The target was holo-[acyl-carrier-protein] synthase from an unclassified Candidatus Bipolaricaulota.

Target sequence: MGHYKGGKAADCPLSRIGVDLVEVKRIHELLERYGDRFLQRFFSPAEVSYALAVPSPLREERLAARFAAKEAFIKALGKTVPLREVQVLKGERGAPSLEFRGKRYPVSLSHTRDLAVAVVLIPPGRSA

Starting minibinder: QSEADFAEEFREAAREILRPVGAKKEEVLALINENKDRLIRVARALFGARRVRFSIDDGGSSERRLRRFAEQ

Structure prediction before any mutation:
């Protein structure tokens, strides 16, 4: 948007918020049918290890939350990137962080047994 | 204000909105849309941003991506 125009109004600081919702049952179906092919397409090795460290159904809840966060990031970013390169990891404090190309972005995750929801923020001045 | 402080404030603001009661996707989406101004205000307060772009859909982008995967 802003780099496309030469005007000062287009240079105002812009924050971007993306939100996504993912049904846990859908993730369960894909994992059950496609296994490692599904995991390797959409998740980093670290995320796969994190999910596989627990049994179903928590495993699928972890995957759904990460998938929702990646989609929320894509929406906020405004362009598609490989989802396995968008990592959602736990820090030492246990709070999730979203990482892409060496940069971290605020993320919030919530879920029930049926639905995962993620919100991602791209602050002003952080490259999209 | 640190990114850790932002994450906590953002999570607190979003928790009330993301507190589904076993609800269907449409109900959660409606709650998020009804409360998106709150999330926008938090982002403005923390980063001084004058503009906030808020992007959400009904889950269509996720389903489209998963369907495309399944068709390969």
């Amino acid at each position: 948007m802003g780099h496309y125009k030469g005007g000062k109004a287009a240079d105002c600081p812009l924050s971007r918020i993306g939100v996504d919702l993912v049904e846990v049952k859908r993730i369960h179906e894909l994992l059950e049918r496609y296994g490692d092919r599904f995991l390797q397409r959409f998740f980093s090795p670290a995320e796969v290890s994190y999910a596989l460290a627990v049994p179903s159904p928590l495993r699928e809840e972890r995957l759904a939350a990460r998938f929702a966060a990646k989609e929320a990031f894509i929406k906020a970013l405004g362009k598609t990137v490989p989802l396995r390169e968008v990592q959602v990891l736990k820090g030492e404090r246990g709070a999730p962080s979203l990482e892409f190309r060496g940069k971290r972005y605020p993320v919030s995750l919530s879920h029930t047994r049926d639905l995962a929801v993620a919100v991602v923020l791209i602050p002003p001045g952080r490259s999209a | 204000q640190s990114e850790a402080d932002f994450a906590e404030e953002f999570r607190e603001a979003a928790r009330e909105i993301l507190r589904p009661v076993g609800a269907k996707k449409e109900e959660v989406l409606a709650l998020i849309n009804e409360n998106k101004d709150r999330l926008i205000r938090v982002a403005r307060a923390l980063f001084g941003a004058r503009r906030v772009r808020f992007s959400i859909d009904d889950g269509g982008s996720s389903e489209r991506r998963l369907r495309r995967f399944a068709e390969q």

All structures and effects on binding were computed, not measured.

## Candidate 1: second helix and strand

The binder mutations A43V and R51N together gave a predicted gain over the starting design. Ala43 had only grazed the target's Ile17 and Leu121, whereas the larger valine rested against both, plausibly filling a hydrophobic gap. Asn51 gave up arginine's contacts with target residues 12 to 14 but kept the backbone hydrogen bond to Ser15. The pair became the baseline, with neither mutation tested alone.

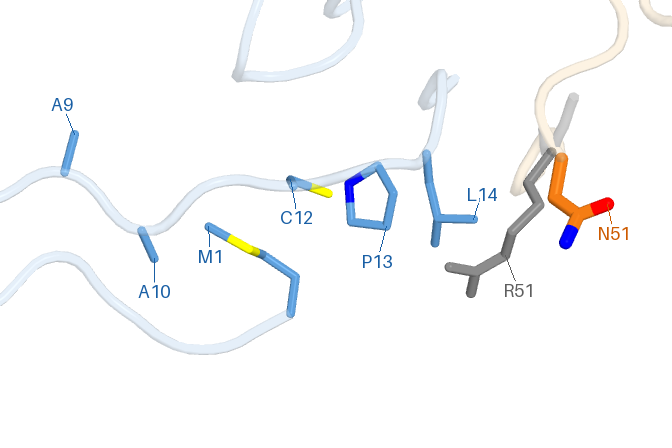
R51N near target Cys12, Pro13 and Leu14, with the old side chain gray, the new one orange and the target blue. Dashes in these pictures mark polar contacts in a single prediction; the description keeps to bonds found in a majority of the models.

## Candidate 2: around the strand

With F47H, S55D, D57W and G59S, the binder scored far below the baseline. His47 lost phenylalanine's contact with target Leu121, and Trp57 still touched target Lys75 but could not form aspartate's salt bridge. Asp55 preserved the backbone pairing, and Ser59 made no lasting contact. The lost packing and charge pairing may both have mattered.

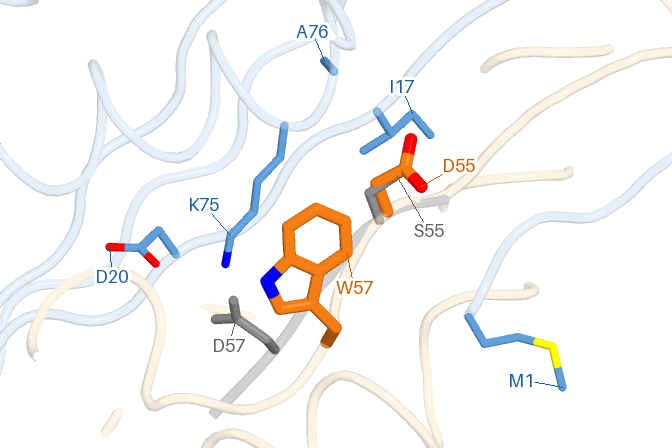
S55D and D57W beside target Ile17, Asp20, Lys75 and Ala76.

## Candidate 3: the periphery

Combining V21L, A23Y, G59Q and S61E brought a large predicted loss. None of these positions had more than glancing contact before or after, so the contacts offer little explanation. Replacing a loop glycine, or placing glutamate near the target's acidic Asp20 and Glu71, might have been costly.

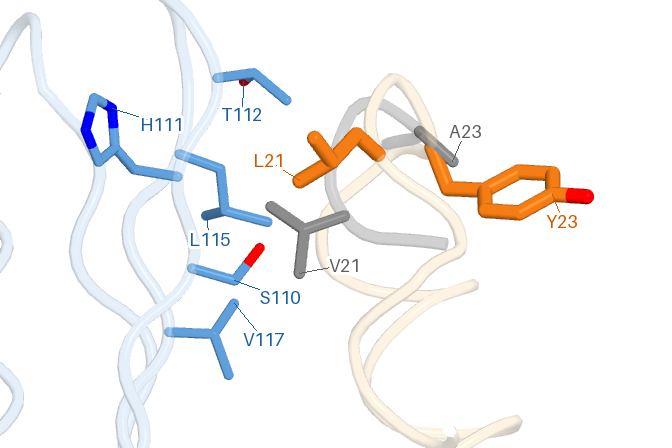
A23Y and V21L near target Thr112, Leu115 and Val117.

## Candidate 4: all three helices

L18K, V21L, K25N and F69L made the binder far less likely to bind, by the model. It could no longer be placed reliably on the target, leaving its new contacts unknown. In the baseline, Leu18 had lain against target Val117 and Val119, Lys25 against Leu21 and Leu115, and Phe69 among Leu30, Tyr34, Phe38 and Phe42. Disturbing these separate hydrophobic patches at once was probably too much.

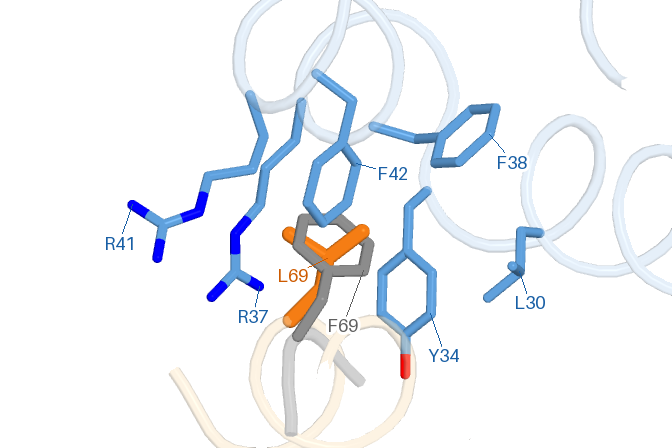
F69L with target Leu30, Tyr34, Arg37, Phe38, Arg41 and Phe42.

## Candidate 5: positions 25 and 69

The pair K25R and F69P ranked far worse than the baseline. Arg25 added a hydrogen bond to the backbone of target Leu21 but left Leu115. Of the target pocket that had held Phe69, proline reached only Tyr34, and the binder's Ala70 lost its hydrogen bond to that tyrosine. Proline lacks a backbone NH, so it may also have distorted the third helix.

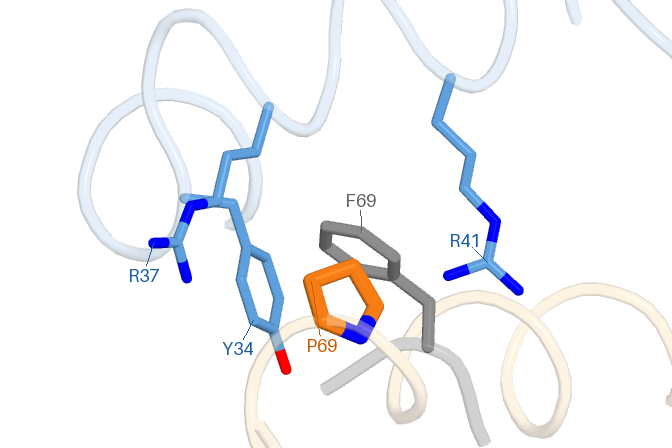
F69P near target Tyr34, Arg37 and Arg41, with the old binder laid onto the new pose.

## Candidate 6: the third helix

L66M with F69E was expected to hurt binding. Met66 retained leucine's contacts with target Leu30 and Phe67 but not Phe42. Glu69 touched only Arg41 and Phe42 on the target, leaving much of the aromatic pocket. The nearby arginine may have partly accommodated its charge, although no salt bridge appeared.

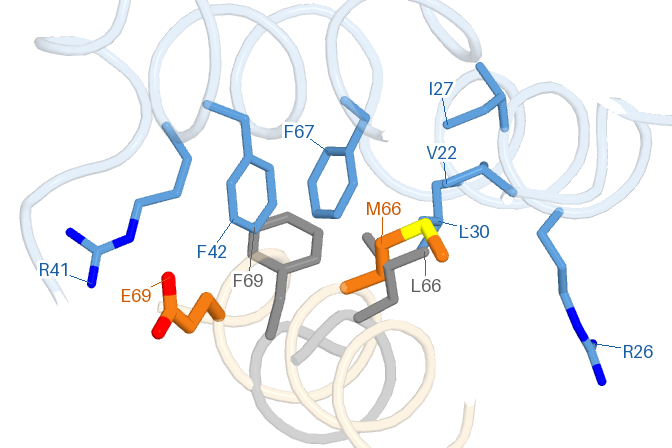
L66M and F69E among target Leu30, Arg41, Phe42 and Phe67.

## Candidate 7: hydrophobic swaps and a histidine

A candidate carrying A14L, F54I, R67H and F69L scored far lower than the baseline. Leu14 still met target Val119, Ile54 still met Ile17 and Val19, and His67 lost only a faint contact with Arg26. Leu69 gained a backbone hydrogen bond to target Arg37 but fell short of Leu30 and Phe42, suggesting that leucine was too small for this pocket. The binder's first helix also shifted its contacts, so the cause remained uncertain.

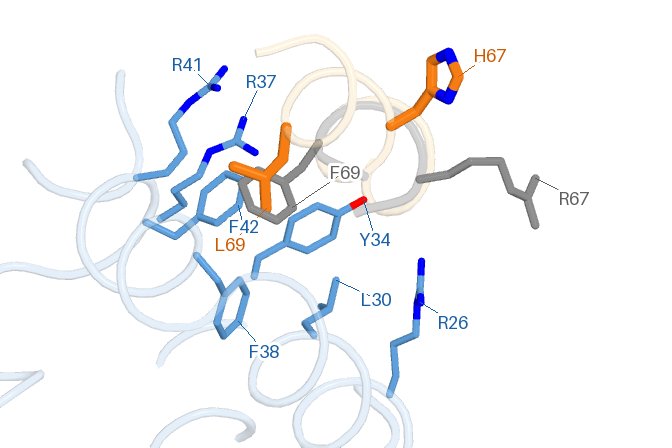
F69L and R67H near target Arg26, Leu30, Tyr34, Phe38 and Phe42.

## Candidate 8: changes of size and charge

F10L, L18R, L29M and L66W produced a steep predicted loss. Trp66 extended leucine's reach to target Val22, Arg26 and Ile27, and Met29 stayed on Leu21. However, Leu10 lost the ring's contacts with target Pro106, Val120 and Leu121, while Arg18 merely brushed Ser110. Any benefit from tryptophan was apparently outweighed, perhaps by the looser first helix.

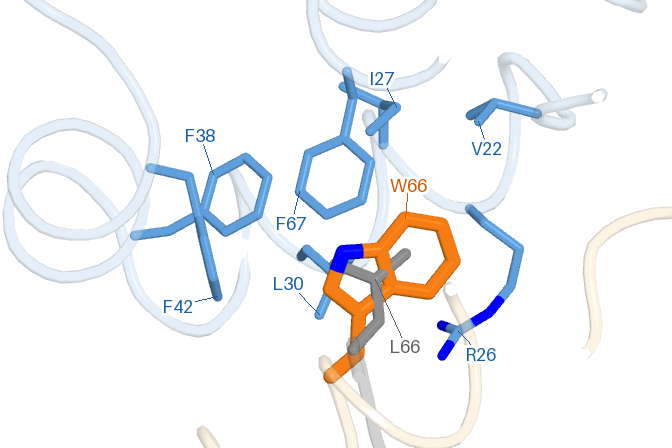
L66W amid target Val22, Arg26, Ile27, Leu30, Phe42 and Phe67.

## Candidate 9: two rings

Introducing I32H and N51Y left the design ranked much worse. His32 pressed against target Val117, which isoleucine had only skimmed, and Tyr51 simply maintained the backbone bond to Ser15. Elsewhere, binder Leu18 lost contact with target Ser110, and binder Asp57 its packing with target Lys75. A polar ring may have suited the hydrophobic surroundings of position 32 poorly.

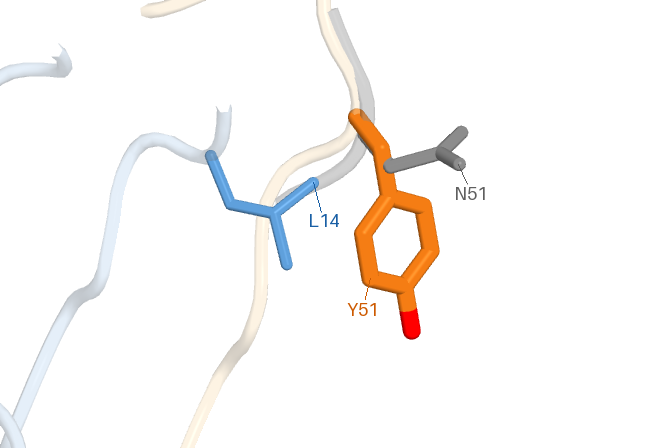
N51Y beside target Leu14.

## Candidate 10: scattered positions

By the model, R11Y, V21A, F47Y and S62L made binding much less likely. Tyr47 matched phenylalanine's contacts, while positions 11 and 21 stayed marginal. Leu62 touched target Phe67 and Glu71 but forfeited serine's hydrogen bond to Asp20. Leaving that carboxylate beside a nonpolar side chain was one plausible cost.

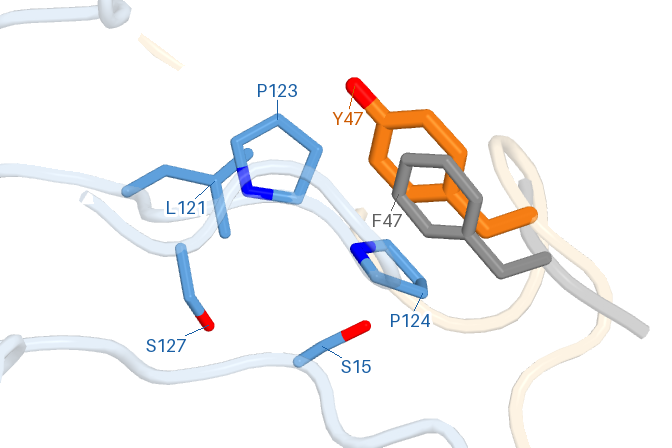
F47Y with target Leu121, Pro123 and Pro124.

## Candidate 11: positions 14 and 21

A14D and V21A were expected to hurt considerably. Asp14 exchanged alanine's contact with target Val119 for hydrogen bonds to Ser108 and Ser110, and position 21 remained off the interface. The new bonds may not have repaid the cost of stripping water from a charged group.

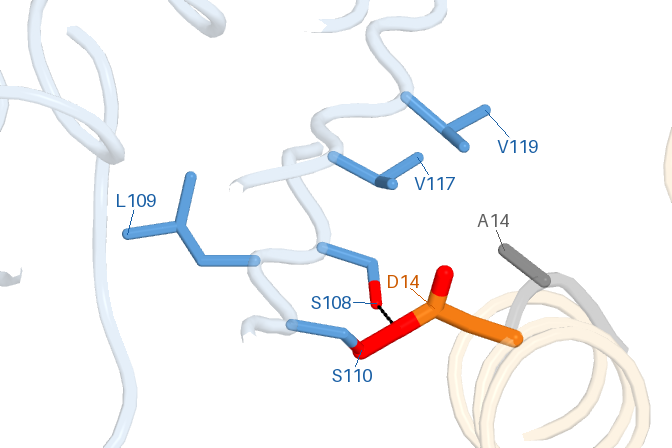
A14D near target Ser108, Ser110, Val117 and Val119.

## Candidate 12: positions 10 and 50

The candidate with F10D and R50I fell far below the baseline, and no reliable binding arrangement was predicted. Arg50 had made no consistent target contact, whereas Phe10 had covered target Pro106, Val119, Val120 and Leu121. A small, charged side chain on that hydrophobic surface was the likelier cause.

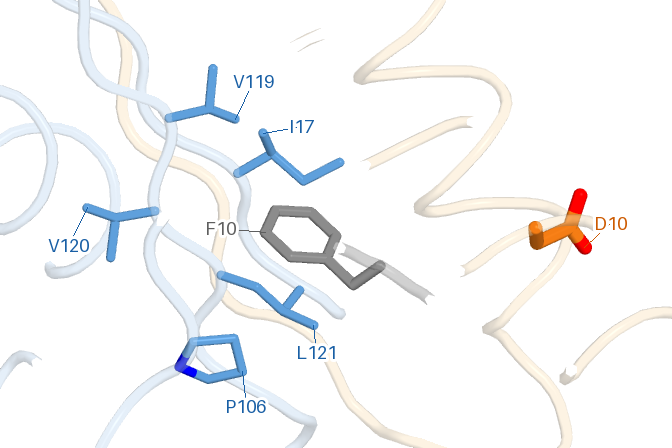
F10D by target Pro106, Val119, Val120 and Leu121, with the variant laid onto the earlier design's pose.

## Candidate 13: revisiting 43 and 51

V43A, R50P, N51R and E63D, which included reversal of both first mutations, ranked worse. Pro50 met target Pro13, and Arg51 engaged Ala9 and residues 12 to 14. Yet Ala43 loosened its hold on target Ile17 and Leu121, and the shorter Asp63 lost the salt bridge to Arg26. Extra contacts with the target's loop apparently did not compensate.

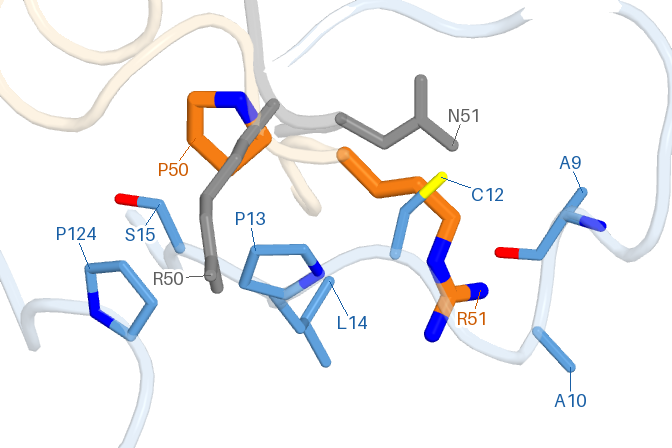
N51R and R50P along target Ala9, Cys12, Pro13, Leu14 and Ser15.

## Candidate 14: loop, helix and strand

V21Q, I32L, F47Y and N51E together scored above the baseline. Glu51 added contact with target Leu14 while keeping the Ser15 backbone bond, and Tyr47 stayed on Pro123 and Pro124 but left Leu121. Gln21 and Leu32 made little or no contact. Elsewhere, binder Glu3 formed a salt bridge with target Arg126, Phe6 reached target Ile17, and Phe10 moved off target Pro106 and Val120.

No single mutation could be credited, and F47Y had also appeared in the much lower-ranked candidate 10. All four were carried into the new baseline.

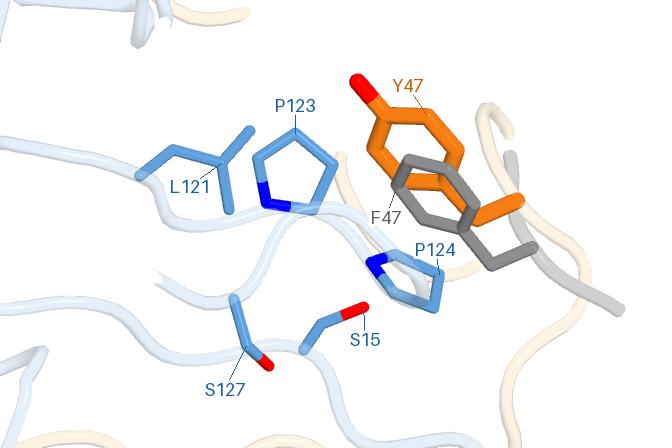
F47Y near target Leu121, Pro123 and Pro124.

## Candidate 15: reassigning polarity

A large predicted loss followed R15H, L18Y, L39D and E63L. Leu18 had nestled against target Ser110, His111, Thr112 and Leu115, but tyrosine made no stable contact, nor did His15 or Asp39. Leu63 could not form the salt bridge to target Arg26. The binder's Lys25 and Leu29 also left target Leu21, suggesting a broader displacement.

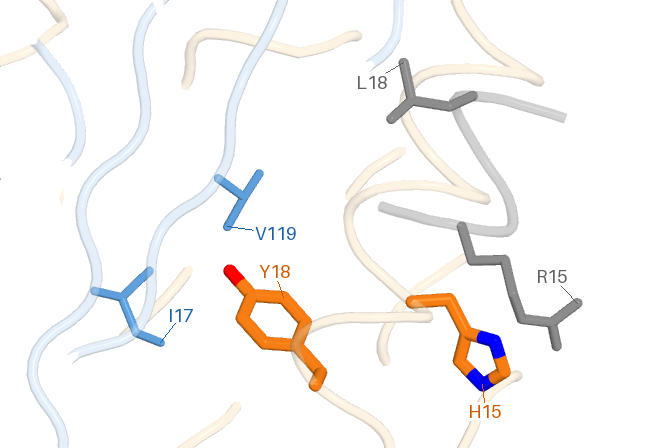
L18Y and R15H with target Ile17 and Val119, with the old binder laid onto the new pose.

## Candidate 16: positions 28 and 55

With V28L and S55V, the binder was far less likely to bind, by the model. Leu28 still touched target Leu21, and Val55 kept both the backbone pairing with Ile17 and Val19 and the contact with Lys75. Binder Leu18 lost target Leu115, but the contacts hardly account for so large a drop.

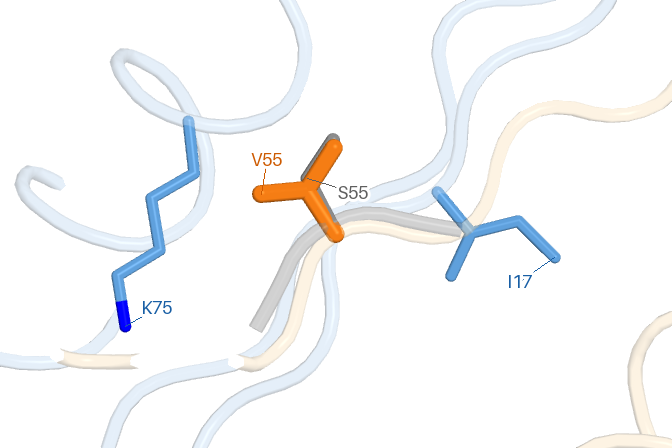
S55V beside target Ile17 and Lys75.

## Candidate 17: the outer helices

R15P, L18R, R65Q and A70I ranked well below the baseline. Pro15 put a helix breaker within the first helix, and Arg18 again only grazed target Ser110. Gln65 traded arginine's salt bridge with target Glu71 for hydrogen bonds to the backbone of Val81 and Leu83. Ile70 reached target Leu30 but lost the hydrogen bond to Tyr34. Both helices had probably become less well seated.

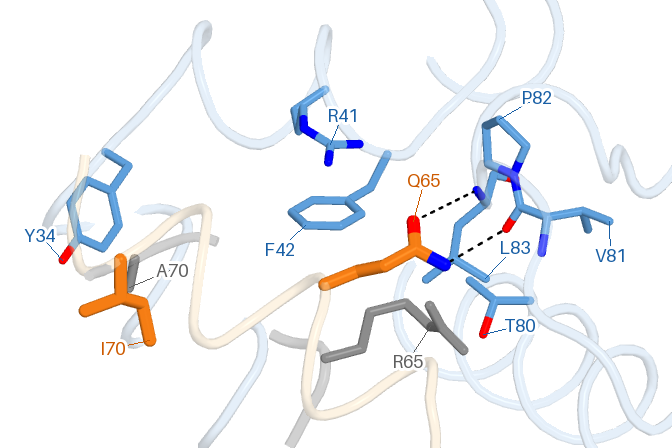
R65Q and A70I near target Tyr34, Thr80, Val81 and Leu83, with the old binder laid onto the new pose.

## Candidate 18: aliphatic replacements

The set F10V, S55L, R65M and F69L was expected to hurt binding greatly. Leu55 added contacts with target Arg16 and Ala76, but the other positions retreated. Val10 lost target Val117 and Ala118, Met65 lost Phe42 and the Glu71 salt bridge, and Leu69 lost Leu30 and Arg37. Hydrophobicity alone seemed a poor substitute for ring size and charge.

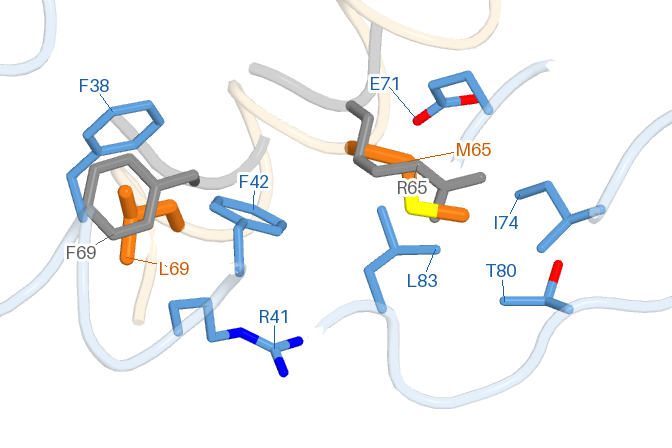
F69L and R65M with target Phe38, Arg41, Phe42, Glu71 and Leu83.

## The resulting design

Candidate 14 was the best overall, ranking far better than the start, with a confidently predicted interface. Its net mutations were V21Q, I32L, A43V, F47Y and R51E.

Final sequence: QSEADFAEEFREAAREILRPQGAKKEEVLALLNENKDRLIRVVRALYGAREVRFSIDDGGSSERRLRRFAEQ

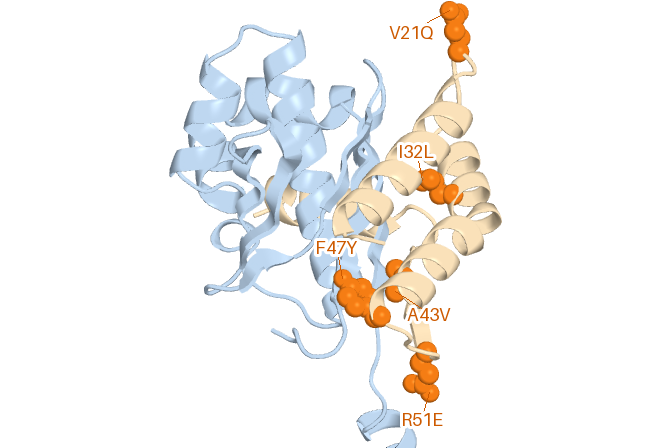
The final complex, with the target pale blue, the binder pale orange and side chains that differ from the start as orange spheres.

## What the predictions favor

Because mutations always came in groups, these preferences are inferred. The predictions favor a binder strand at positions 51 to 55 that pairs with the backbone of target Ser15, Ile17 and Val19, flanked by hydrophobic side chains. Binder Phe6, Phe10, Val43 and Phe54 covered the target surface around Ile17, Val19, Val119 and Leu121. Binder Leu18 lay by target Leu115, Val28 and Leu29 on target Leu21, and Tyr47 on target Pro123 and Pro124.

On the third helix, the predictions favor leucine at 66 and phenylalanine at 69, facing target Leu30, Tyr34, Phe38, Phe42 and Phe67. They also favor keeping the polar partnerships: binder Glu3, Asp57, Ser62, Glu63 and Arg65 with target Arg126, Lys75, Asp20, Arg26 and Glu71, respectively.

The changes to avoid, by the model, are shrinking Phe10 or Phe69, putting charge at 10, 14 or 18, replacing the small Ser55, and introducing proline into the contacting helices. New contacts alone did not assure a predicted gain, particularly when existing packing or salt bridges were lost.